# Side-chain swaps in a nanobody directed at SecB

The target was the preprotein translocase subunit SecB from Cytophagales, possibly a single domain of it: MADKRIPFFIKAINTLEFATLPNIYKKEENVRITTNFQIGIDEKNNGIAVLLELNYTCNKNPFIIFKIQNEFGVDNDSFESFKNTKENKIIVPKGFLNHLAAMTVGTVRGVLHEKLKKTEFSEFLLPAIDVSEIPNEDMEYPLEQVAKKKKA

The starting binder was a 123-residue nanobody: QVQLVESGGGLVQAGGSLRLSCAASGRTDRIYSMGWFRQAPGKERESVAAIRWSSGSTHYADSVKGRFTISRDNSKNTVYLQMNSLKPEDTAVYYCAAATFDFRMGIGGFLYWGQGTQVTVSS

The two are predicted to dock like this:
């Protein structure tokens, strides 16, 4: 999106799950890589989380399981601009979220490499991932606690 | 860091009721949603019910709709799962989980987990 400059920083990297199951992997067989992205918001701290669930599967059974999340902090003025108090919503631009997803892919690639390098799966790398559909539209979240503050 | 402790599991006859509790401690001010998950022997862990902190909105797996109710007590940072009309198929270890981001009831963002409590439903 032209003219949209949203300052942000990486606040945390959280590994939720990592496992390898060597008995499932067969060198002769095709490996399928599946990814599932989820995007969450922390209104209190101007935060956005991008969660990636990654599986390498052989014959429909996973042998590398990896769930990891980047937490991002967003510039306060920019985060306030996402708020639509009239409709009680937070609307986060698709283009910004695609950018965060791309950065998360980069983080995941590096962490996965490090976790696998002392295993028999050291040569497995995360391939390039097209994030243009992650998400495919602006994301909406409810705006919390506005009614309580006005009633006080 | 959020710590979660489940209680209330046990043995119950089919058709009976059981109430699970999950007490949250630590940085509970950061909790956006909590949920219950279960895992039966030889099966993958599955979502049972979830509740959003701010709105109280709930979500239930189809297999438990109408029988289970998730609720919370904000003053005690505790989430409950009321399980009625229990079936042998409900036998599993039940886990409490918490998310610190609003994933719009998405189940993949649960970062904190309890130790689990066993629920056994006999025929």
């Amino acid at each position: 999106m032209a003219d949209k400059r949203i300052p942000f920083f990486i606040k945390a990297i959280n590994t939720l799950e990592f496992a390898t199951l060597p008995n499932i992997y067969k060198k002769e067989e095709n490996v399928r890589i599946t990814t599932n992205f989820q995007i969450g918001i922390d209104e209190k701290n101007n935060g956005i989380a991008v969660l990636l669930e990654l599986n390498y599967t052989c014959n429909k059974n996973p042998f590398i399981i990896f769930k990891i999340q980047n937490e991002f902090g967003v510039d306060n003025d920019s985060f306030e601009s996402f708020k639509n108090t009239k409709e009680n919503k937070i609307i986060v631009p698709k283009g910004f979220l695609n950018h965060l997803a791309a950065m998360t892919v980069g983080t995941v690639r590096g962490v996965l490499h490090e976790k696998l390098k002392k295993t028999e799966f050291s040569e497995f790398l995360l391939p390039a991932i097209d994030v243009s559909e992650i998400p495919n539209e602006d994301m909406e979240y409810p705006l919390e606690q506005v009614a309580k503050k006005k009633k006080a | 860091q959020v710590q979660l402790v489940e209680s209330g599991g046990g043995l119950v006859q089919a058709g009976g009721s059981l109430r699970l509790s999950c007490a949250a401690s630590g940085r509970t001010d950061r909790i956006y949603s909590m949920g219950w998950f279960r895992q039966a022997p030889g099966k993958e862990r599955e979502s049972v019910a979830a509740i959003r902190w701010s709105s109280g909105s709930t979500h239930y797996a189809d297999s438990v709709k109408g029988r289970f109710t998730i609720s919370r007590d904000n003053s005690k940072n505790t989430v409950y799962l009321q399980m009625n009309s229990l079936k042998p198929e409900d036998t599993a270890v039940y886990y409490c989980a918490a998310a610190t981001f609003d994933f719009r009831m998405g189940i993949g963002g649960f970062l904190y987990w309890g130790q689990g409590t066993q629920v056994t439903v006999s025929s």

The site spanned target strands, including Gln38 to Asp42, Gly47 to Ala49 and Met139 to Pro142, and loop residues such as Lys44 and Glu144. The binder's CDR3 laid Phe101 and Phe103 against the strands, while its Asp102 paired backbone to backbone with target Ile41. Binder Tyr32 (CDR1) and Ser54 (CDR2) met target Glu144. Numbering is sequential along each chain and follows no antibody scheme.

All structures and outcomes here were computed by a model, with no experimental check. Every swap was in the binder, and each round was compared with the running best.

## 1. Gly56Ala/Gly106Ala

This pair was predicted to be beneficial and became the running best. Position 56, in CDR2, made no lasting target contact as either residue, and position 106, in CDR3, still only grazed target Gln38. Nearby, the backbone of binder Gly108 gained a hydrogen bond to target Lys67. Alanine restricts a backbone more than glycine does, so the loops may have been steadied.

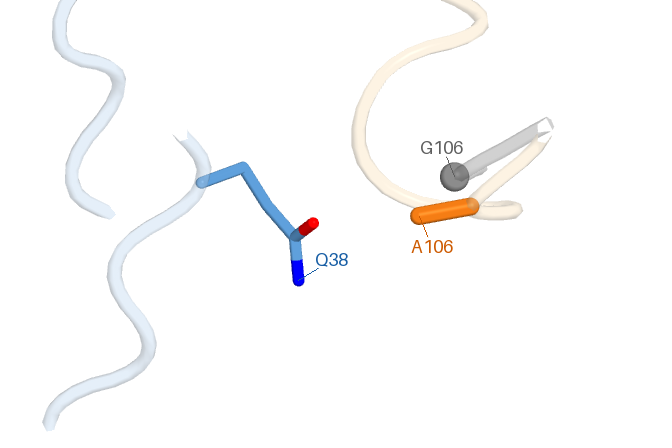
Gly106Ala beside target Gln38, with the old side chain gray, the new one orange and target residues blue. These views use one predicted model apiece and draw its polar contacts as dashes; the text follows the consensus of the predictions, so the two can differ.

## 2. Ser55Tyr/Ala106Tyr

The prediction was neutral, and the running best stood. In CDR2, Tyr55 rested against target Glu144, which serine had only brushed. Tyr106 lay against target Gln38 and Glu53 and hydrogen-bonded to Asn36 and Glu53. There was evidently room for both rings, but the added contacts brought no net gain.

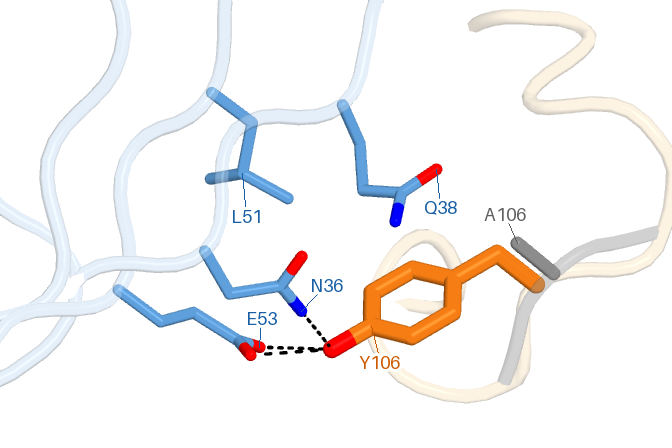
Ala106Tyr with target Asn36, Gln38, Leu51 and Glu53.

## 3. Tyr32Gly/Phe101Leu

The variant was far inferior by the score and was discarded. The model could not place it reliably on the target. Binder Tyr32 had made only glancing contacts, whereas Phe101 had covered target Gly40 to Asp42, Gly47 to Ala49 and Glu71. A flat ring suits a surface where glycine and alanine leave backbone exposed, and branched leucine may have fitted it poorly, although the loss of tyrosine could also have contributed.

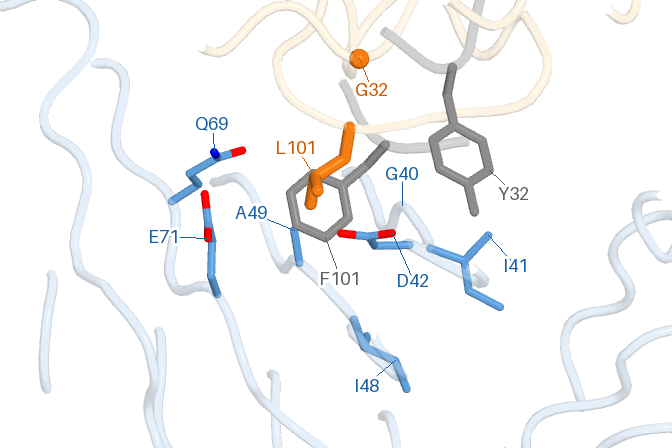
Phe101Leu and Tyr32Gly, with target residues including Gly40, Asp42, Ala49 and Glu71.

## 4. Ser54Gly/Gly108Ser

These swaps were superior by the score and were carried forward. Binder Ser54 had hydrogen-bonded to target Glu144, and Gly54 did so through its backbone. Ser108 kept the backbone bond to target Lys67 and added contact with target Glu53. Either a closer approach of CDR2 to the glutamate or the small polar addition in CDR3 could have accounted for the gain.

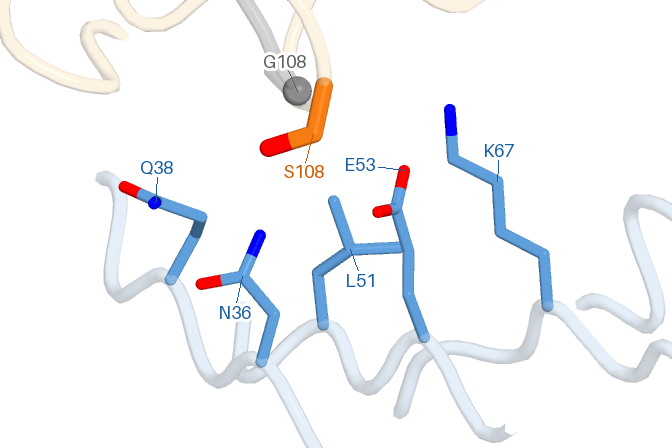
Gly108Ser among target Asn36, Gln38, Leu51, Glu53 and Lys67.

## 5. Phe103Ile/Ala106Thr

A strongly deleterious prediction left the running best unchanged. No dependable pose emerged. Binder Phe103 had spread across target Gln38 to Gly40, Ala49 and Leu51, and Ala106 had sat against target Gln38. Isoleucine is hydrophobic but cannot reproduce a broad aromatic face. Since position 106 had accepted tyrosine, the lost ring was the likelier cause, though threonine's branching near the backbone may also have mattered.

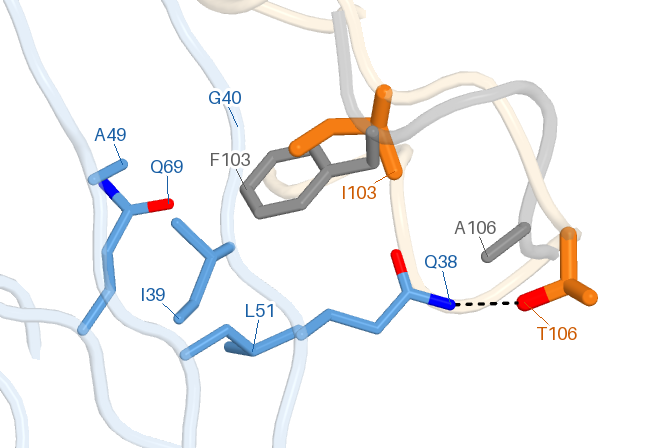
Phe103Ile and Ala106Thr, with target residues including Gln38, Gly40, Ala49 and Leu51.

## 6. Arg52Ser/Ser55Gly

The pair was predicted to be strongly beneficial and became the running best. In CDR2, Arg52 had leaned on target Pro142; Ser52 instead hydrogen-bonded to target Glu144. Gly55 bonded to that glutamate through its backbone, as did binder Ala56, which also settled against it. Binder Trp53 gained contact with target Lys44.

Backbone amides and a serine hydroxyl are good donors for a carboxylate. The smaller residues seemingly let the loop wrap around Glu144, although neither swap was tested alone.

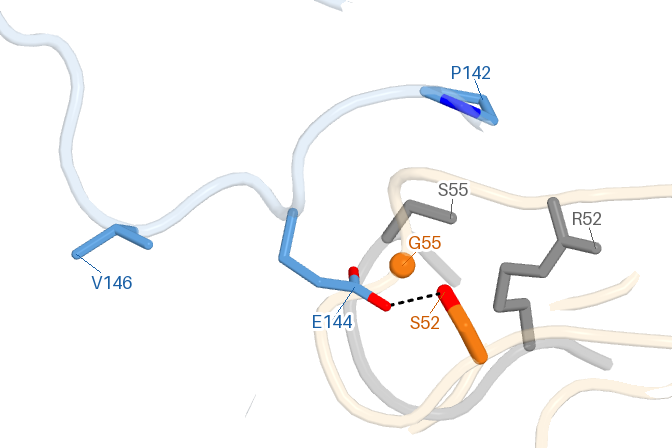
Arg52Ser and Ser55Gly near target Pro142, Glu144 and Val146.

## 7. Gly55Ser/Arg104Glu

By the score this variant was far inferior, and it was dropped. The pose shifted, Ser55 had no stable target contact, and binder Ser52 and Gly54 lost their bonds to target Glu144. In CDR3, Arg104 had bonded to the backbone of target Glu140 and lain on Tyr141; Glu104 merely skimmed target Met139.

A glutamate side chain cannot normally donate to a backbone carbonyl, and here it brought negative charge to an acidic stretch. Both swaps plausibly did harm, and new bonds to target Lys44 and Gln38 did not compensate.

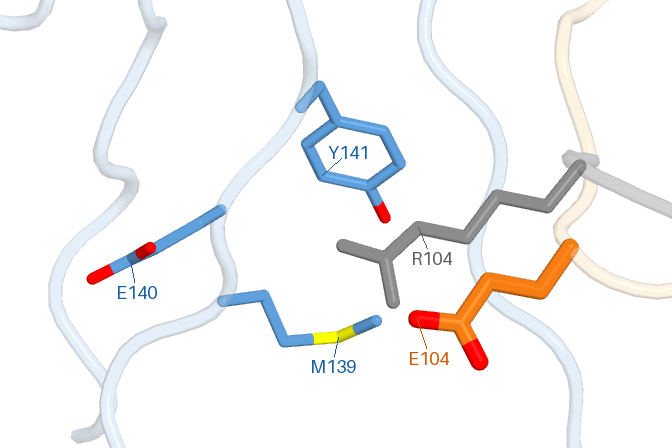
Arg104Glu beside target Met139, Glu140 and Tyr141.

## 8. Arg30Tyr/Ser108Phe

The swaps were predicted to be deleterious and were not kept. In the running best, Arg30 of CDR1 formed a salt bridge with target Glu71, whereas Tyr30 found no regular partner. Phe108 retained the backbone bond to target Lys67 and touched target Asn36, Gln38, Leu51, Glu53 and Lys67. Covering this mostly polar patch with a nonpolar ring may have been costly itself, or simply failed to repay the lost salt bridge.

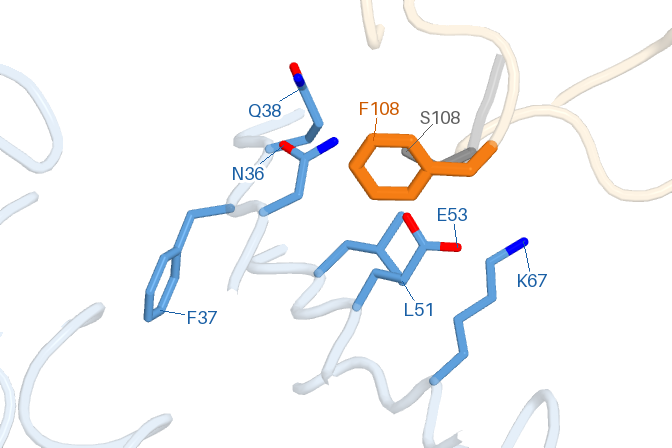
Ser108Phe with target residues including Asn36, Gln38, Leu51, Glu53 and Lys67.

## 9. Gly54Asp/Gly109Asn

This combination proved far inferior by the score and was set aside. Its position on the target was uncertain. Binder Gly54 had offered its backbone to target Glu144, so aspartate would have added both bulk and like charge beside that carboxylate. Gly109, in CDR3, had scarcely reached target Leu51, but its flexibility may have been needed to shape the loop.

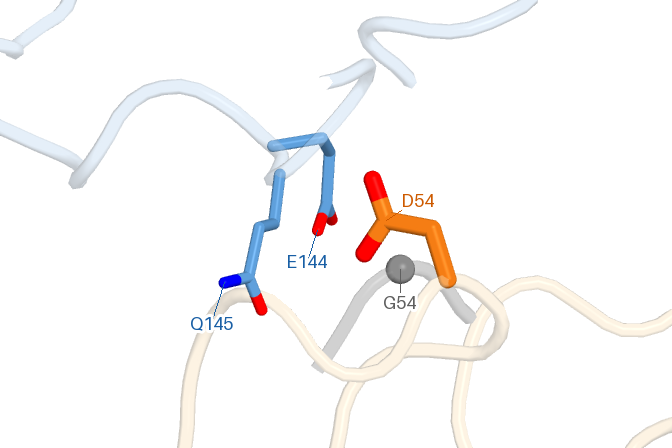
Gly54Asp, laid onto the earlier design's pose, near target Glu144 and Gln145.

## 10. Tyr32Asn/Phe101Met

The predicted effect was deleterious, so the running best remained. Binder Tyr32 had by now been lying against target Asp42 and Lys44, with hydrogen bonds to Glu144 and the Glu43 backbone. The shorter Asn32 reached only target Asp42, to which it bonded. Met101 kept much of the phenylalanine's footprint but lost target Gly47 and Ile48. Both replacements appeared to be partial substitutes for the rings.

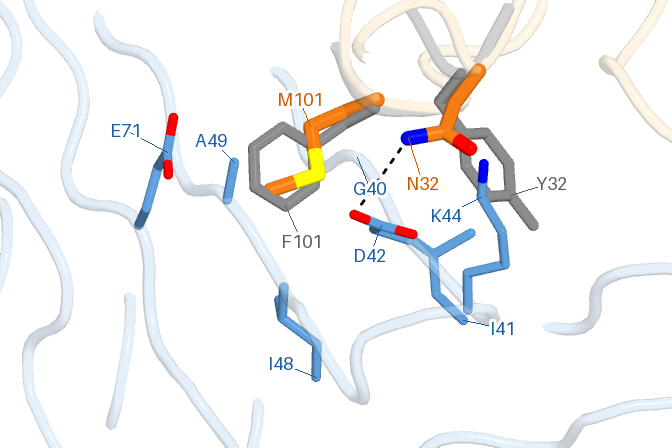
Phe101Met and Tyr32Asn, with target residues including Gly40, Asp42, Lys44, Ile48 and Glu71.

## 11. Phe101Leu/Ser108Arg

These swaps were predicted to be strongly deleterious and were abandoned. The model settled on no trustworthy complex. Arginine at 108 might have complemented target Glu53, but it would also have approached target Lys67. Leu101 had now accompanied a lost pose alongside different partner swaps, which strengthened the inference that the site preferred the ring.

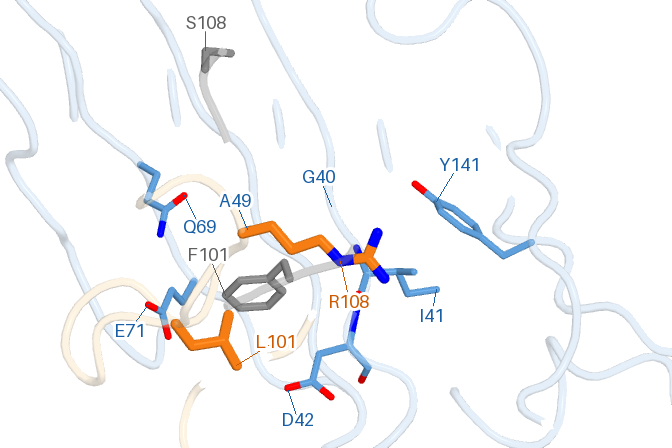
Phe101Leu and Ser108Arg, laid onto the earlier design's pose, with target residues including Gly40, Asp42, Ala49 and Glu71.

## 12. Ala56Gly/Arg104Pro

The score placed this variant far below the running best, which was retained. It could not be docked with confidence. Binder Ala56 had nestled against target Pro142 and Glu144, and glycine removed its methyl group. Proline could not supply the bond from binder Arg104 to the target Glu140 backbone, and it may have distorted CDR3 close to the phenylalanines.

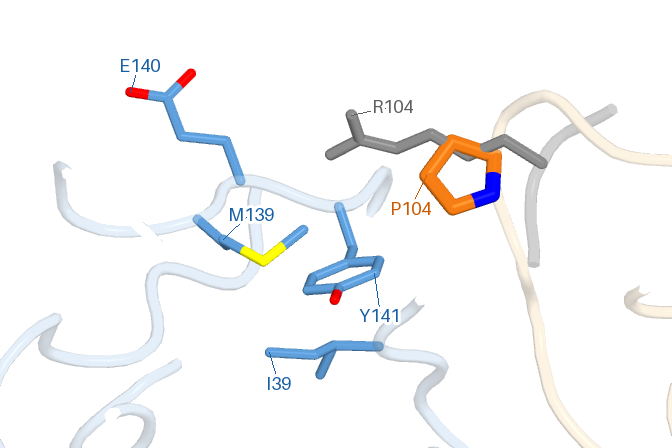
Arg104Pro with target Ile39, Met139, Glu140 and Tyr141.

## 13. Tyr32Leu/Ser52Asn

Inferior by the score, this pair was not adopted. Leu32, with no hydroxyl or aromatic ring, touched only target Asp42. Asn52 contacted target Glu144 without the serine's hydrogen bond. Binder Ser57 picked up a bond to that glutamate, but binder Asp102 lost its packing against target Ile41 and Tyr141. The rearranged contacts apparently fitted less well than the originals.

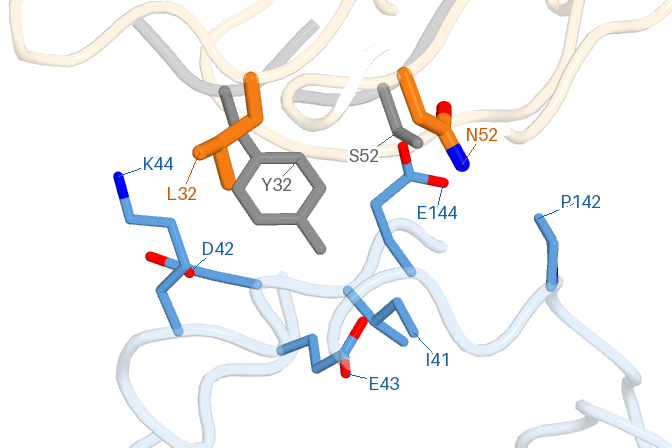
Tyr32Leu and Ser52Asn, with target residues including Asp42, Glu43, Lys44 and Glu144.

## 14. Gly54Leu/Phe101His

The prediction was strongly deleterious, and neither swap was kept. No convincing pose was found. Leucine at 54, like aspartate earlier, may have crowded the turn around target Glu144. Histidine kept a flat ring at 101, but a smaller and more polar one, probably less suited to the patch around target Gly40 and Ala49.

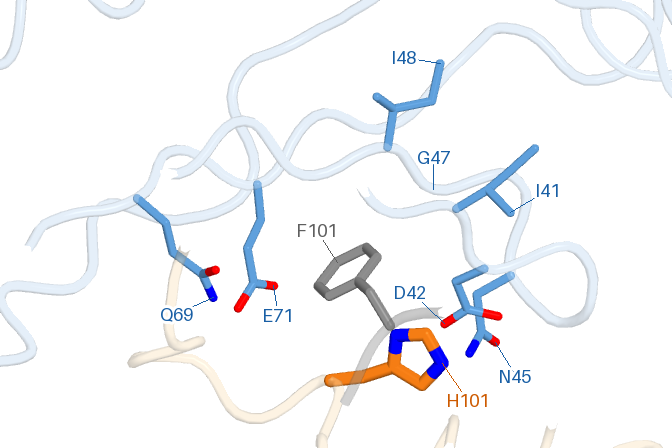
Phe101His, laid onto the earlier design's pose, with target residues including Ile41, Asp42, Gly47, Ile48 and Glu71.

## 15. Tyr32Arg/Asp102Ser

This variant was far inferior by the score and was rejected. Arg32 formed a salt bridge with target Asp42 but lacked the tyrosine's bonds to target Glu43 and Glu144. Ser102 preserved the backbone pairing with target Ile41 while losing its packing on Ile41 and Tyr141. Binder Trp53, Arg104 and Ser108 also lost contacts, suggesting a wider loosening that the salt bridge could not offset.

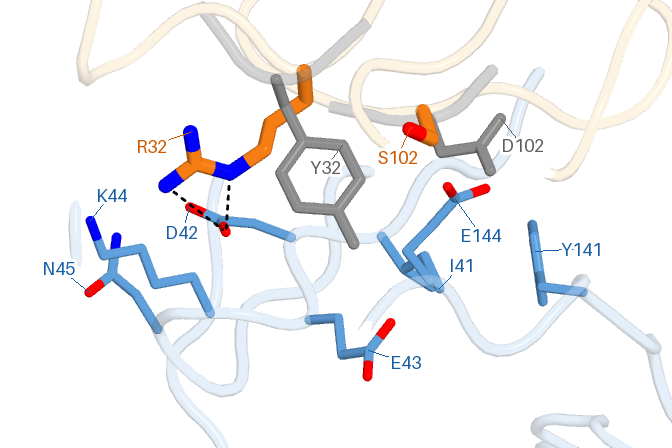
Tyr32Arg and Asp102Ser, with target residues including Ile41, Asp42, Lys44, Tyr141 and Glu144.

## What the predictions favored

The best design was that of round 6, carrying Arg52Ser/Ser54Gly/Ser55Gly/Ala56 in CDR2, where the alanine came from Gly56Ala, and Gly106Ala/Gly108Ser in CDR3. It was far superior to the start by the score, with a confidently modelled interface: QVQLVESGGGLVQAGGSLRLSCAASGRTDRIYSMGWFRQAPGKERESVAAISWGGASTHYADSVKGRFTISRDNSKNTVYLQMNSLKPEDTAVYYCAAATFDFRMAISGFLYWGQGTQVTVSS

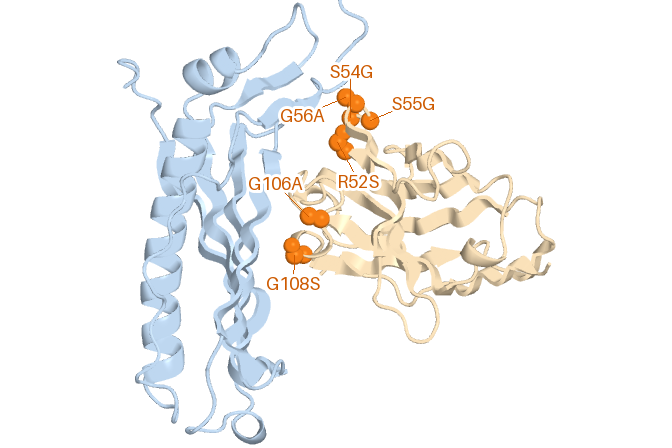
The final complex, with the target pale blue, the binder pale orange and side chains that differ from the start as orange spheres.

Because swaps came in pairs, preferences at single positions remain inferences. In CDR3, the predictions favored phenylalanine at 101 and 103 over the target strands around Gly40 and Ala49, with Asp102 pairing with target Ile41 and Arg104 reaching the target Glu140 backbone. Small residues sufficed at binder positions 106 and 108.

Around target Glu144, they favored a compact CDR2 rich in hydrogen-bond donors: Ser52, Gly54, Gly55 and Ala56. In CDR1, they favored Tyr32 to span target Asp42 to Lys44 and reach Glu144, and Arg30 to pair with target Glu71.

The changes to avoid were replacing the aromatic residues at binder positions 32, 101 and 103, adding bulk or negative charge at 54, and giving up Arg104. Larger side chains that merely added contacts brought no predicted benefit in the pairs tried.